# Minibinder design against the addiction module toxin RelE

The target was the addiction module toxin RelE from Campylobacterota.

Target sequence: MKILYSGTFKKSAKKLSKHYKSFKKDLNLFITSLNDNPNQGTKLAQGLYKVRIKNSDNNKGKSAGYRIITYSIIEDEIFLVDIYSKSEMENISDVAIDMIVYEYKKG

Starting binder sequence: SKEEEERLRREQQTAQIASQAVLKKIRAVQAEIGGAAPGSPEVQALEARLAVLRAEMLPLPLKYIDIMLRSPQ

Here is the predicted structure of the unmutated complex.
């Protein structure tokens, strides 16, 4: 599985890694799972998914964990659009997602 | 610095290439298991090889993530 990520995803991931000691381990479990299940989570649009990931530092389970937005049109390739903690943000804007995906497709 | 960014990018690419190579081997072993009788000694040997390959895979995504978190910008 070829993994790519947006600048927004990297910035968000860096912020989360400073707040949650388990972040790298939890993200690694998710990325490893993509090799067996590349199209997991709730479909938002063609190729676009929202995945719920447990935050191991959080006692509230997956409902209060992380959300990862993925984009997958090409077989064996996943683009990580953004990530956020549900306890810090309710939802990411559709416009923000669309802009990130547009820039990925253009370049 | 520019030299450090290029080095980290090359290291990240190397980790991704290694991960894809191990994944190819995992998929080949899984296909052999699918073609063999369940519970046979042949399947047991293939499952042991799969466990070794999964152990080889485990650190590679961690390295990719670690480089992402450490890289500037």
């Amino acid at each position: 599985m070829k993994i790519l990520y947006s600048g927004t995803f990297k910035k968000s991931a860096k912020k989360l890694s400073k707040h949650y000691k388990s972040f790298k381990k939890d993200l690694n479990l998710f990325i490893t799972s993509l090799n067996d299940n590349p199209n997991q989570g709730t479909k938002l649009a063609q190729g676009l998914y929202k995945v719920r990931i447990k935050n191991s530092d959080n006692n509230k389970g997956k409902s209060a964990g992380y959300r990862i937005i993925t984009y997958s049109i090409i077989e064996d390739e996943i683009f990580l659009v953004d990530i956020y903690s549900k306890s810090e943000m309710e939802n990411i804007s559709d416009v923000a997602i669309d802009m990130i995906v547009y820039e990925y497709k253009k370049g | 610095s520019k030299e450090e960014e290029e080095r980290l990018r090359r290291e990240q690419q190397t980790a991704q290439i290694a991960s894809q190579a191990v994944l190819k081997k995992i998929r080949a072993v899984q296909a052999e298991i699918g073609g063999a009788a369940p519970g046979s000694p042949e399947v047991q040997a293939l499952e042991a090889r799969l466990a070794v390959l999964r152990a080889e895979m485990l650190p590679l995504p961690l390295k990719y993530i670690d480089i992402m978190l450490r890289s500037p910008q």

All structures and outcomes described here came from computational prediction, and real binding may differ.

## 1. S19I+P61N

The double mutant S19I+P61N ranked higher than the starting design. In the binder's second helix, P61 had only grazed the target's N28, I31 and T32, whereas N61 lay against I31 and hydrogen-bonded to T32. Asparagine offers an amide for hydrogen bonding, which proline lacks. Nearby, the binder's L58 gained contact with the target's T32 and a backbone hydrogen bond to N28.

Position 19, in the first helix, had no consistent contact as either serine or isoleucine. On that helix, Q12 lost its hold on the target's Y5, and Q16 lost its packing against the target's K2. The new contacts clustered around position 61, but neither mutation was tested alone, so the gain could not be assigned to one. Both were carried forward.

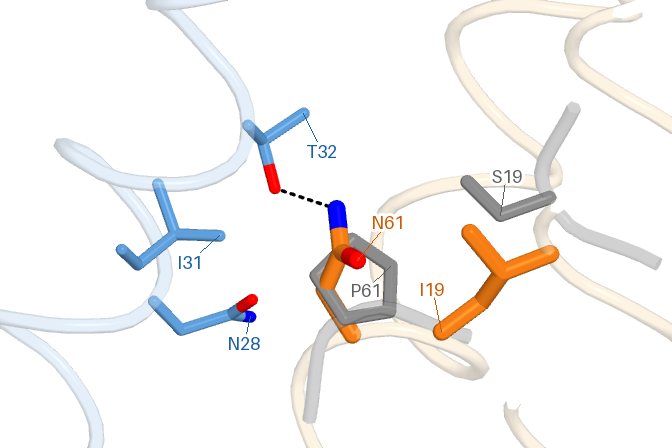
S19I+P61N, with old side chains in gray, new ones in orange and the target's N28, I31 and T32 in blue. The close-ups each come from a single predicted structure, whose polar contacts are dashed; a bond that most other predictions lack is treated as absent in the text.

## 2. L62R

L62R weakened the modelled interaction relative to the best design so far. From the second helix, L62 had rested against the target's K24 and N28 and made a backbone hydrogen bond to N28. R62 kept only a glancing contact with N28. A compact hydrophobic side chain probably suited this helical surface better than a long, charged one, especially beside the positive charge of the target's K24. Leucine was retained.

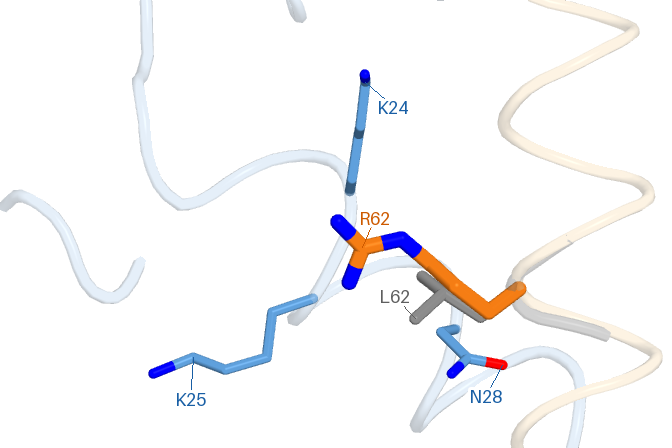
L62R beside the target's K24, K25 and N28.

## 3. S71W

The S71W mutant was predicted to bind worse. Position 71 lay in the binder's C-terminal loop, and its backbone hydrogen bond to the target's K14 survived the mutation. The large indole ring found no contact of its own, however, and the binder's L69 stopped touching K14. The added bulk may have disturbed the end of the second helix while giving nothing in return. Serine stayed.

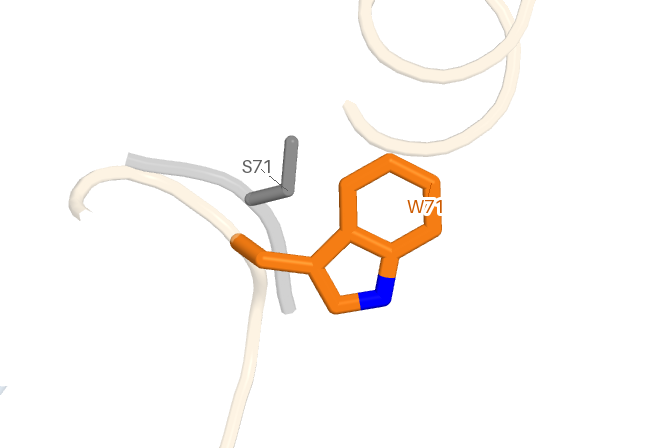
S71W, with no target residue near enough to be shown.

## 4. L23A

L23A left the ranking essentially unchanged. In the first helix, L23 had leaned on the target's N35, while the smaller alanine only brushed M1 and N35. Elsewhere, the binder's Q20 gained a hydrogen bond to the backbone of the target's M1, and the binder's M57 met the target's T32. Either these contacts made up for the loss or the leucine had contributed little. The mutation was not kept.

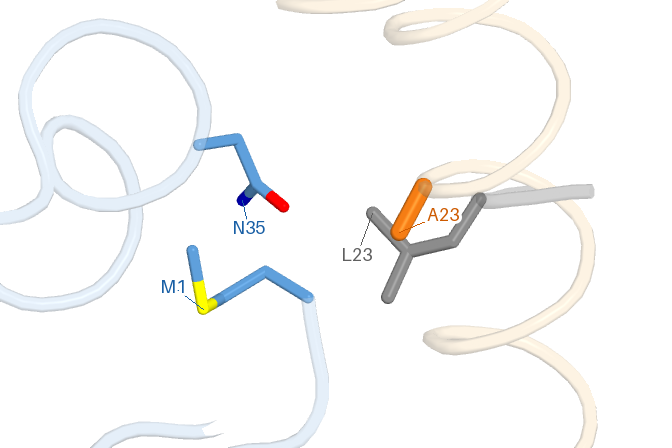
L23A with the target's M1 and N35.

## 5. Q16F

With Q16F, the modelled interaction got stronger. Q16, in the first helix, had hardly reached the target's K2, but F16 packed against it. The binder also settled into a different position, in which its I19 and Q20 both lay against K2 and Q20 hydrogen-bonded to it. Lysine has a long hydrocarbon stem beneath its charged tip, so it can accept aromatic and aliphatic neighbors along with a polar partner. This cluster around the target's N-terminal strand plausibly explained the gain.

The move cost the second helix its salt bridge from R54 to the target's D36, the backbone hydrogen bond from L58 to the target's N28, and the contact of N61 with the target's I31. The Q16F mutant became the best design so far.

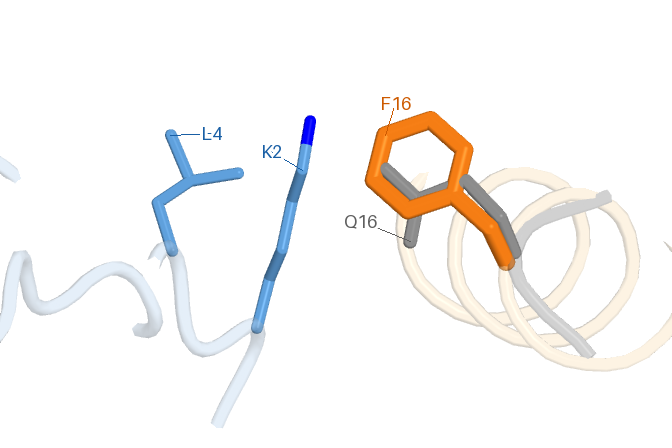
Q16F with the target's K2 and L4, the previous binder superimposed on the new pose.

## 6. R54H

R54H ranked far lower than the best design so far. In the new orientation, R54 of the second helix had formed salt bridges with E75 and D76 in an acidic loop of the target. Histidine, shorter and mostly uncharged at neutral pH, merely skimmed D76. The binder's F16, I19 and Q20 also lost their packing against the target's K2, and a new backbone hydrogen bond from the binder's P72 to the target's K14 did not compensate. The arginine appeared to be an anchor that also helped hold the first helix in place, and it was retained.

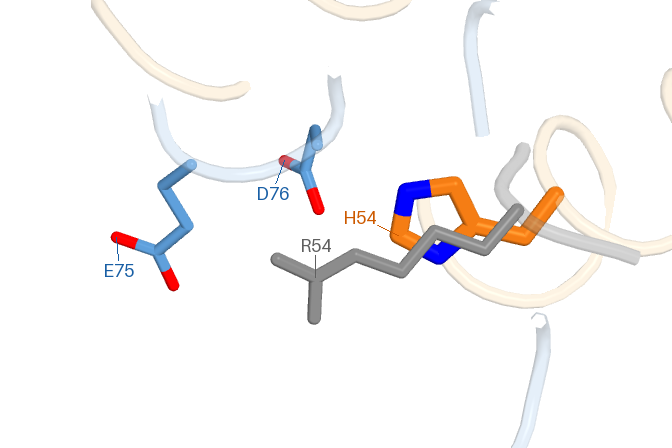
R54H opposite the target's E75 and D76.

## 7. I33L

Predicted binding was about the same with I33L. Position 33, in the first helix, made no lasting contact with the target before or after this exchange of similar hydrophobic side chains. A salt bridge between the binder's R27 and the target's D76 disappeared without evident cost, suggesting that this pairing was dispensable. Isoleucine remained.

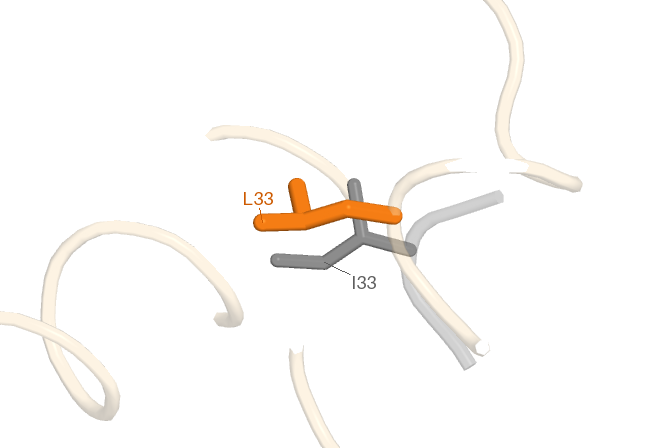
L33 in place of I33, with no target residue within drawing range.

## 8. L69Q

The L69Q mutant was predicted to bind much worse. At the end of the second helix, L69 had nestled against the target's A13, F23 and K24, a largely nonpolar patch formed by a methyl group, an aromatic ring and a lysine stem. With glutamine, the binder could not be placed reliably on the target, so no new contacts could be described. Glutamine is close to leucine in size, which pointed to its polarity as the likely problem: an amide is costly to bury without hydrogen-bonding partners. The mutation was dropped.

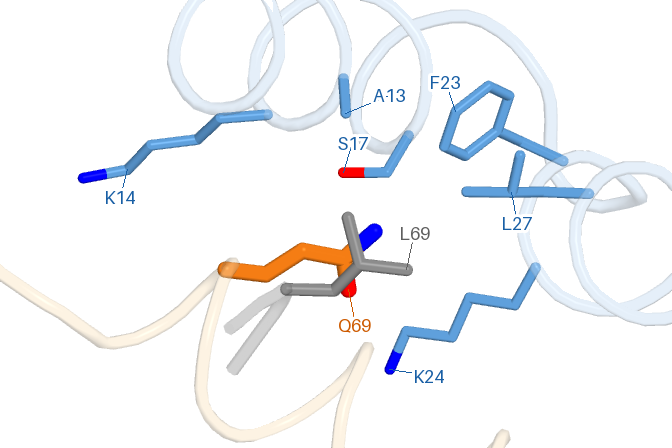
L69Q among the target's A13, K14, S17, F23, K24 and L27.

## 9. N61Q

N61Q ranked lower. Since the binder's change of position, N61 in the second helix had hydrogen-bonded to the backbone of the target's M1 and rested against I3. Glutamine, longer by one methylene, kept the hydrogen bond but lost the I3 contact. The binder's F16 and I19 also came away from the target's K2, and Q20 lost its hydrogen bond to that lysine, although the binder's L69 gained contact with the target's S17. The extra length may have altered the spacing between the binder and the target's first strand. Asparagine was kept.

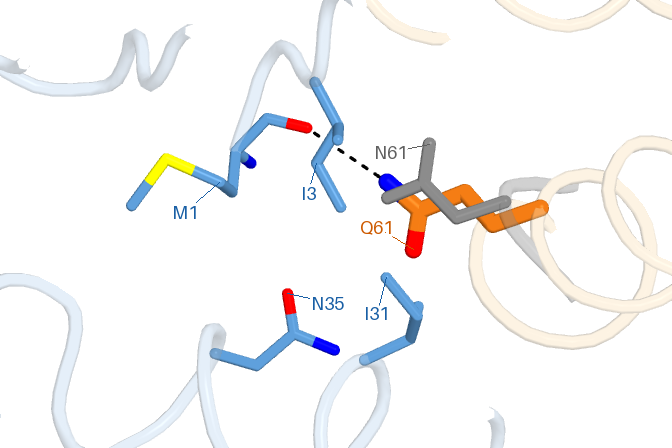
N61Q near the target's M1, I3, I31 and N35.

## 10. L23F

L23F made no appreciable difference to the modelled interaction. By this stage, L23 in the first helix lay against the target's K2 and E77. Phenylalanine instead met M1, N35 and D76, and the binder moved on the target's surface.

The binder's Q20 traded its hydrogen bond to the target's K2 for one to the M1 backbone. Its R27 gained a salt bridge with the target's E75, and its R54 touched the target's D36, while its I19 and I26 lost contact with the target's K2 and D76, respectively. Gains and losses seemed to cancel. Together with the earlier L23A, this suggested that position 23 tolerated a range of nonpolar sizes. Leucine stayed.

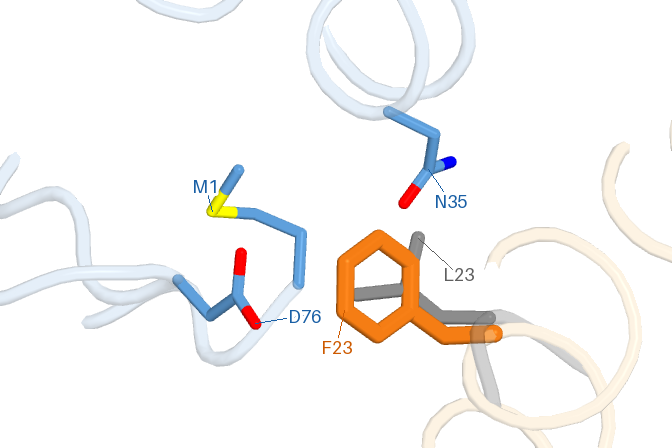
L23F with the target's M1, N35 and D76, the previous binder overlaid on the new pose.

## 11. I65A

The I65A mutant ranked higher. I65, in the second helix, had pressed against the target's Y5 and L27, whereas alanine made only light contact with Y5, L27 and I31. The salt bridge from the binder's R27 to the target's D76 was also lost, so the contacts did not explain the improvement. Possibly the branched isoleucine had been a tight fit, or alanine's greater preference for helices helped. I65A was carried forward into the best design so far.

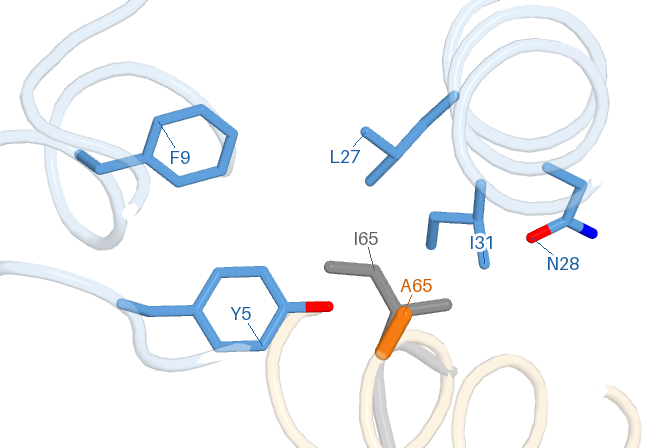
I65A facing the target's Y5, F9, L27, N28 and I31.

## 12. R54K

The modelled interaction got weaker with R54K. Lysine kept the positive charge at this second-helix position but did not reproduce arginine's salt bridges with the target's E75 and D76, making only marginal contact with N35 and D76. The binder's I26 also lost contact with the target's D76, while its M57 gained contact with the target's K2. Charge alone was apparently not enough. Arginine's reach and broad guanidinium group probably let it engage neighboring carboxylates in a way that neither lysine nor histidine could, and R54 remained.

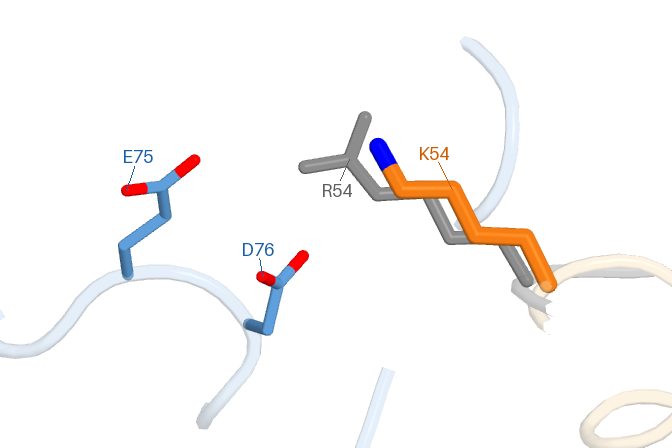
R54K next to the target's E75 and D76.

## 13. D66S

D66S ranked about level with the best design so far. In the second helix, D66 had lain against the target's K24 and formed a salt bridge with it. Serine replaced this with a hydrogen bond to the same lysine. A small, neutral polar partner seemed sufficient, perhaps because a salt bridge exposed to water adds little net stability. The mutation was not adopted.

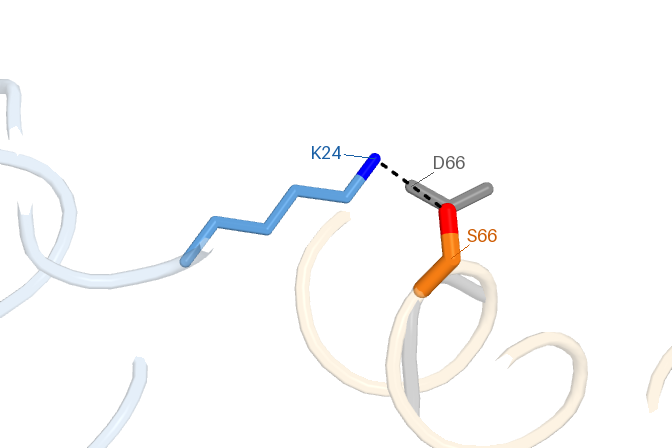
D66S with the target's K24.

## 14. Q12M

The ranking held steady with Q12M. Q12, in the first helix, had touched the target's Y5 in the starting design but had lost that contact in the first mutant. Methionine did not establish a stable contact either, so its greater hydrophobicity apparently had nothing to act on. Glutamine was retained.

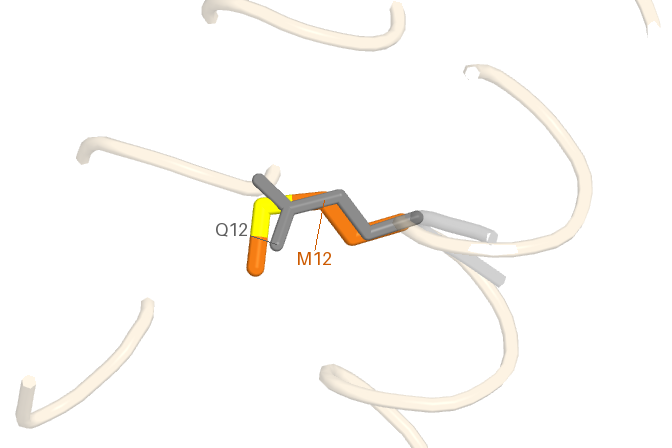
Q12M, with no target residue close enough to appear.

## 15. A55K

The A55K mutant was predicted to bind about as well as the best design so far. Alanine and lysine alike only grazed the target's N35 from the second helix. Although it sat next to the binder's R54, the added positive charge formed no salt bridge with the target, consistent with a position at the edge of the interface. Alanine stayed.

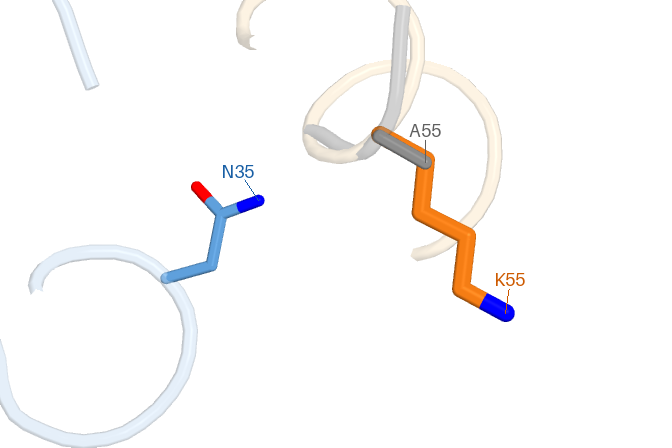
A55K near the target's N35.

## 16. N61H

N61H made the modelled interaction much weaker. Locally, histidine preserved asparagine's hydrogen bond to the backbone of the target's M1 and its contact with I3, and it added contact with K2. The losses were on the binder's first helix: F16 left the target's L4, I19 left the target's K2, and Q20 no longer hydrogen-bonded to that lysine. As with glutamine, a larger side chain at position 61 seemed to unsettle the neighboring helix even while keeping its own hydrogen bond. Asparagine was retained.

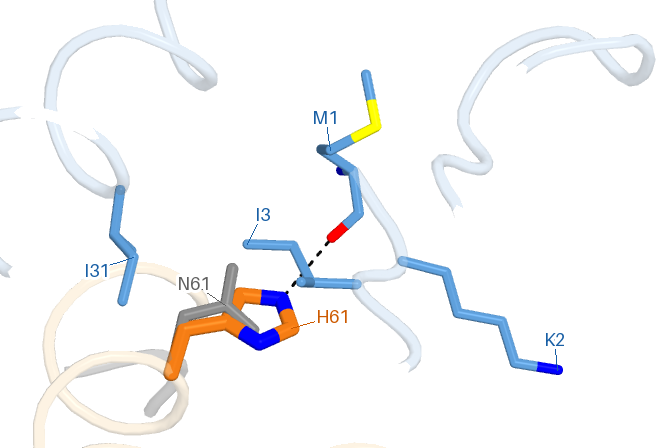
N61H alongside the target's M1, K2, I3 and I31.

## The final design

The best design overall was the one from mutant 11, carrying Q16F+S19I+P61N+I65A. It ranked far higher than the starting design, and its interface was predicted with confidence.

Final binder sequence: SKEEEERLRREQQTAFIAIQAVLKKIRAVQAEIGGAAPGSPEVQALEARLAVLRAEMLPLNLKYADIMLRSPQ

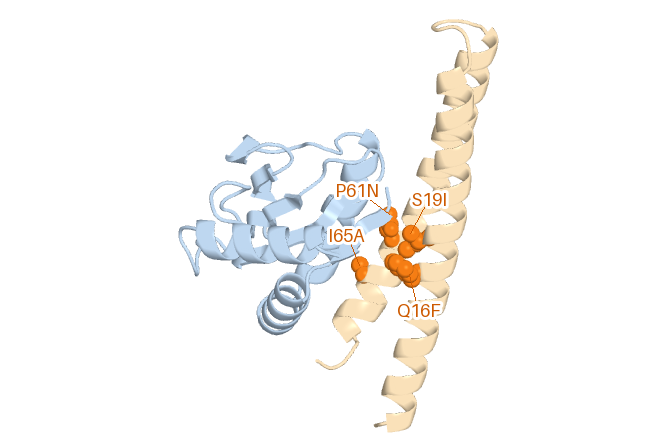
The final complex, with the target in pale blue, the binder in pale orange and the side chains that differ from the start as orange spheres.

## What the target wants from a binder

The predictions favored a binder that held three parts of RelE. At the target's N-terminal strand, they favored an aromatic residue at binder position 16 against K2 and L4, with the binder's I19 and Q20 also gathered around K2. Asparagine suited binder position 61, where it reached the target's M1 backbone and I3. At the target's acidic loop, they favored arginine at position 54 to pair with E75 and D76. The binder's I26, R27 and Q30 also contacted that loop, though none was mutated.

On the target's helical face, the predictions favored leucine at binder position 69 against A13, F23 and K24, leucine at 62 against N28 and I31, and alanine over isoleucine at 65. The binder's L58, Y64 and M68 added packing nearby but were not tested. Positions 12, 23, 33, 55 and 66 tolerated the mutations tried without improving.

The changes to avoid, according to the predictions, were a polar side chain at 69, a positive charge at 62, bulk at 71, anything larger than asparagine at 61, and histidine or even lysine in place of R54.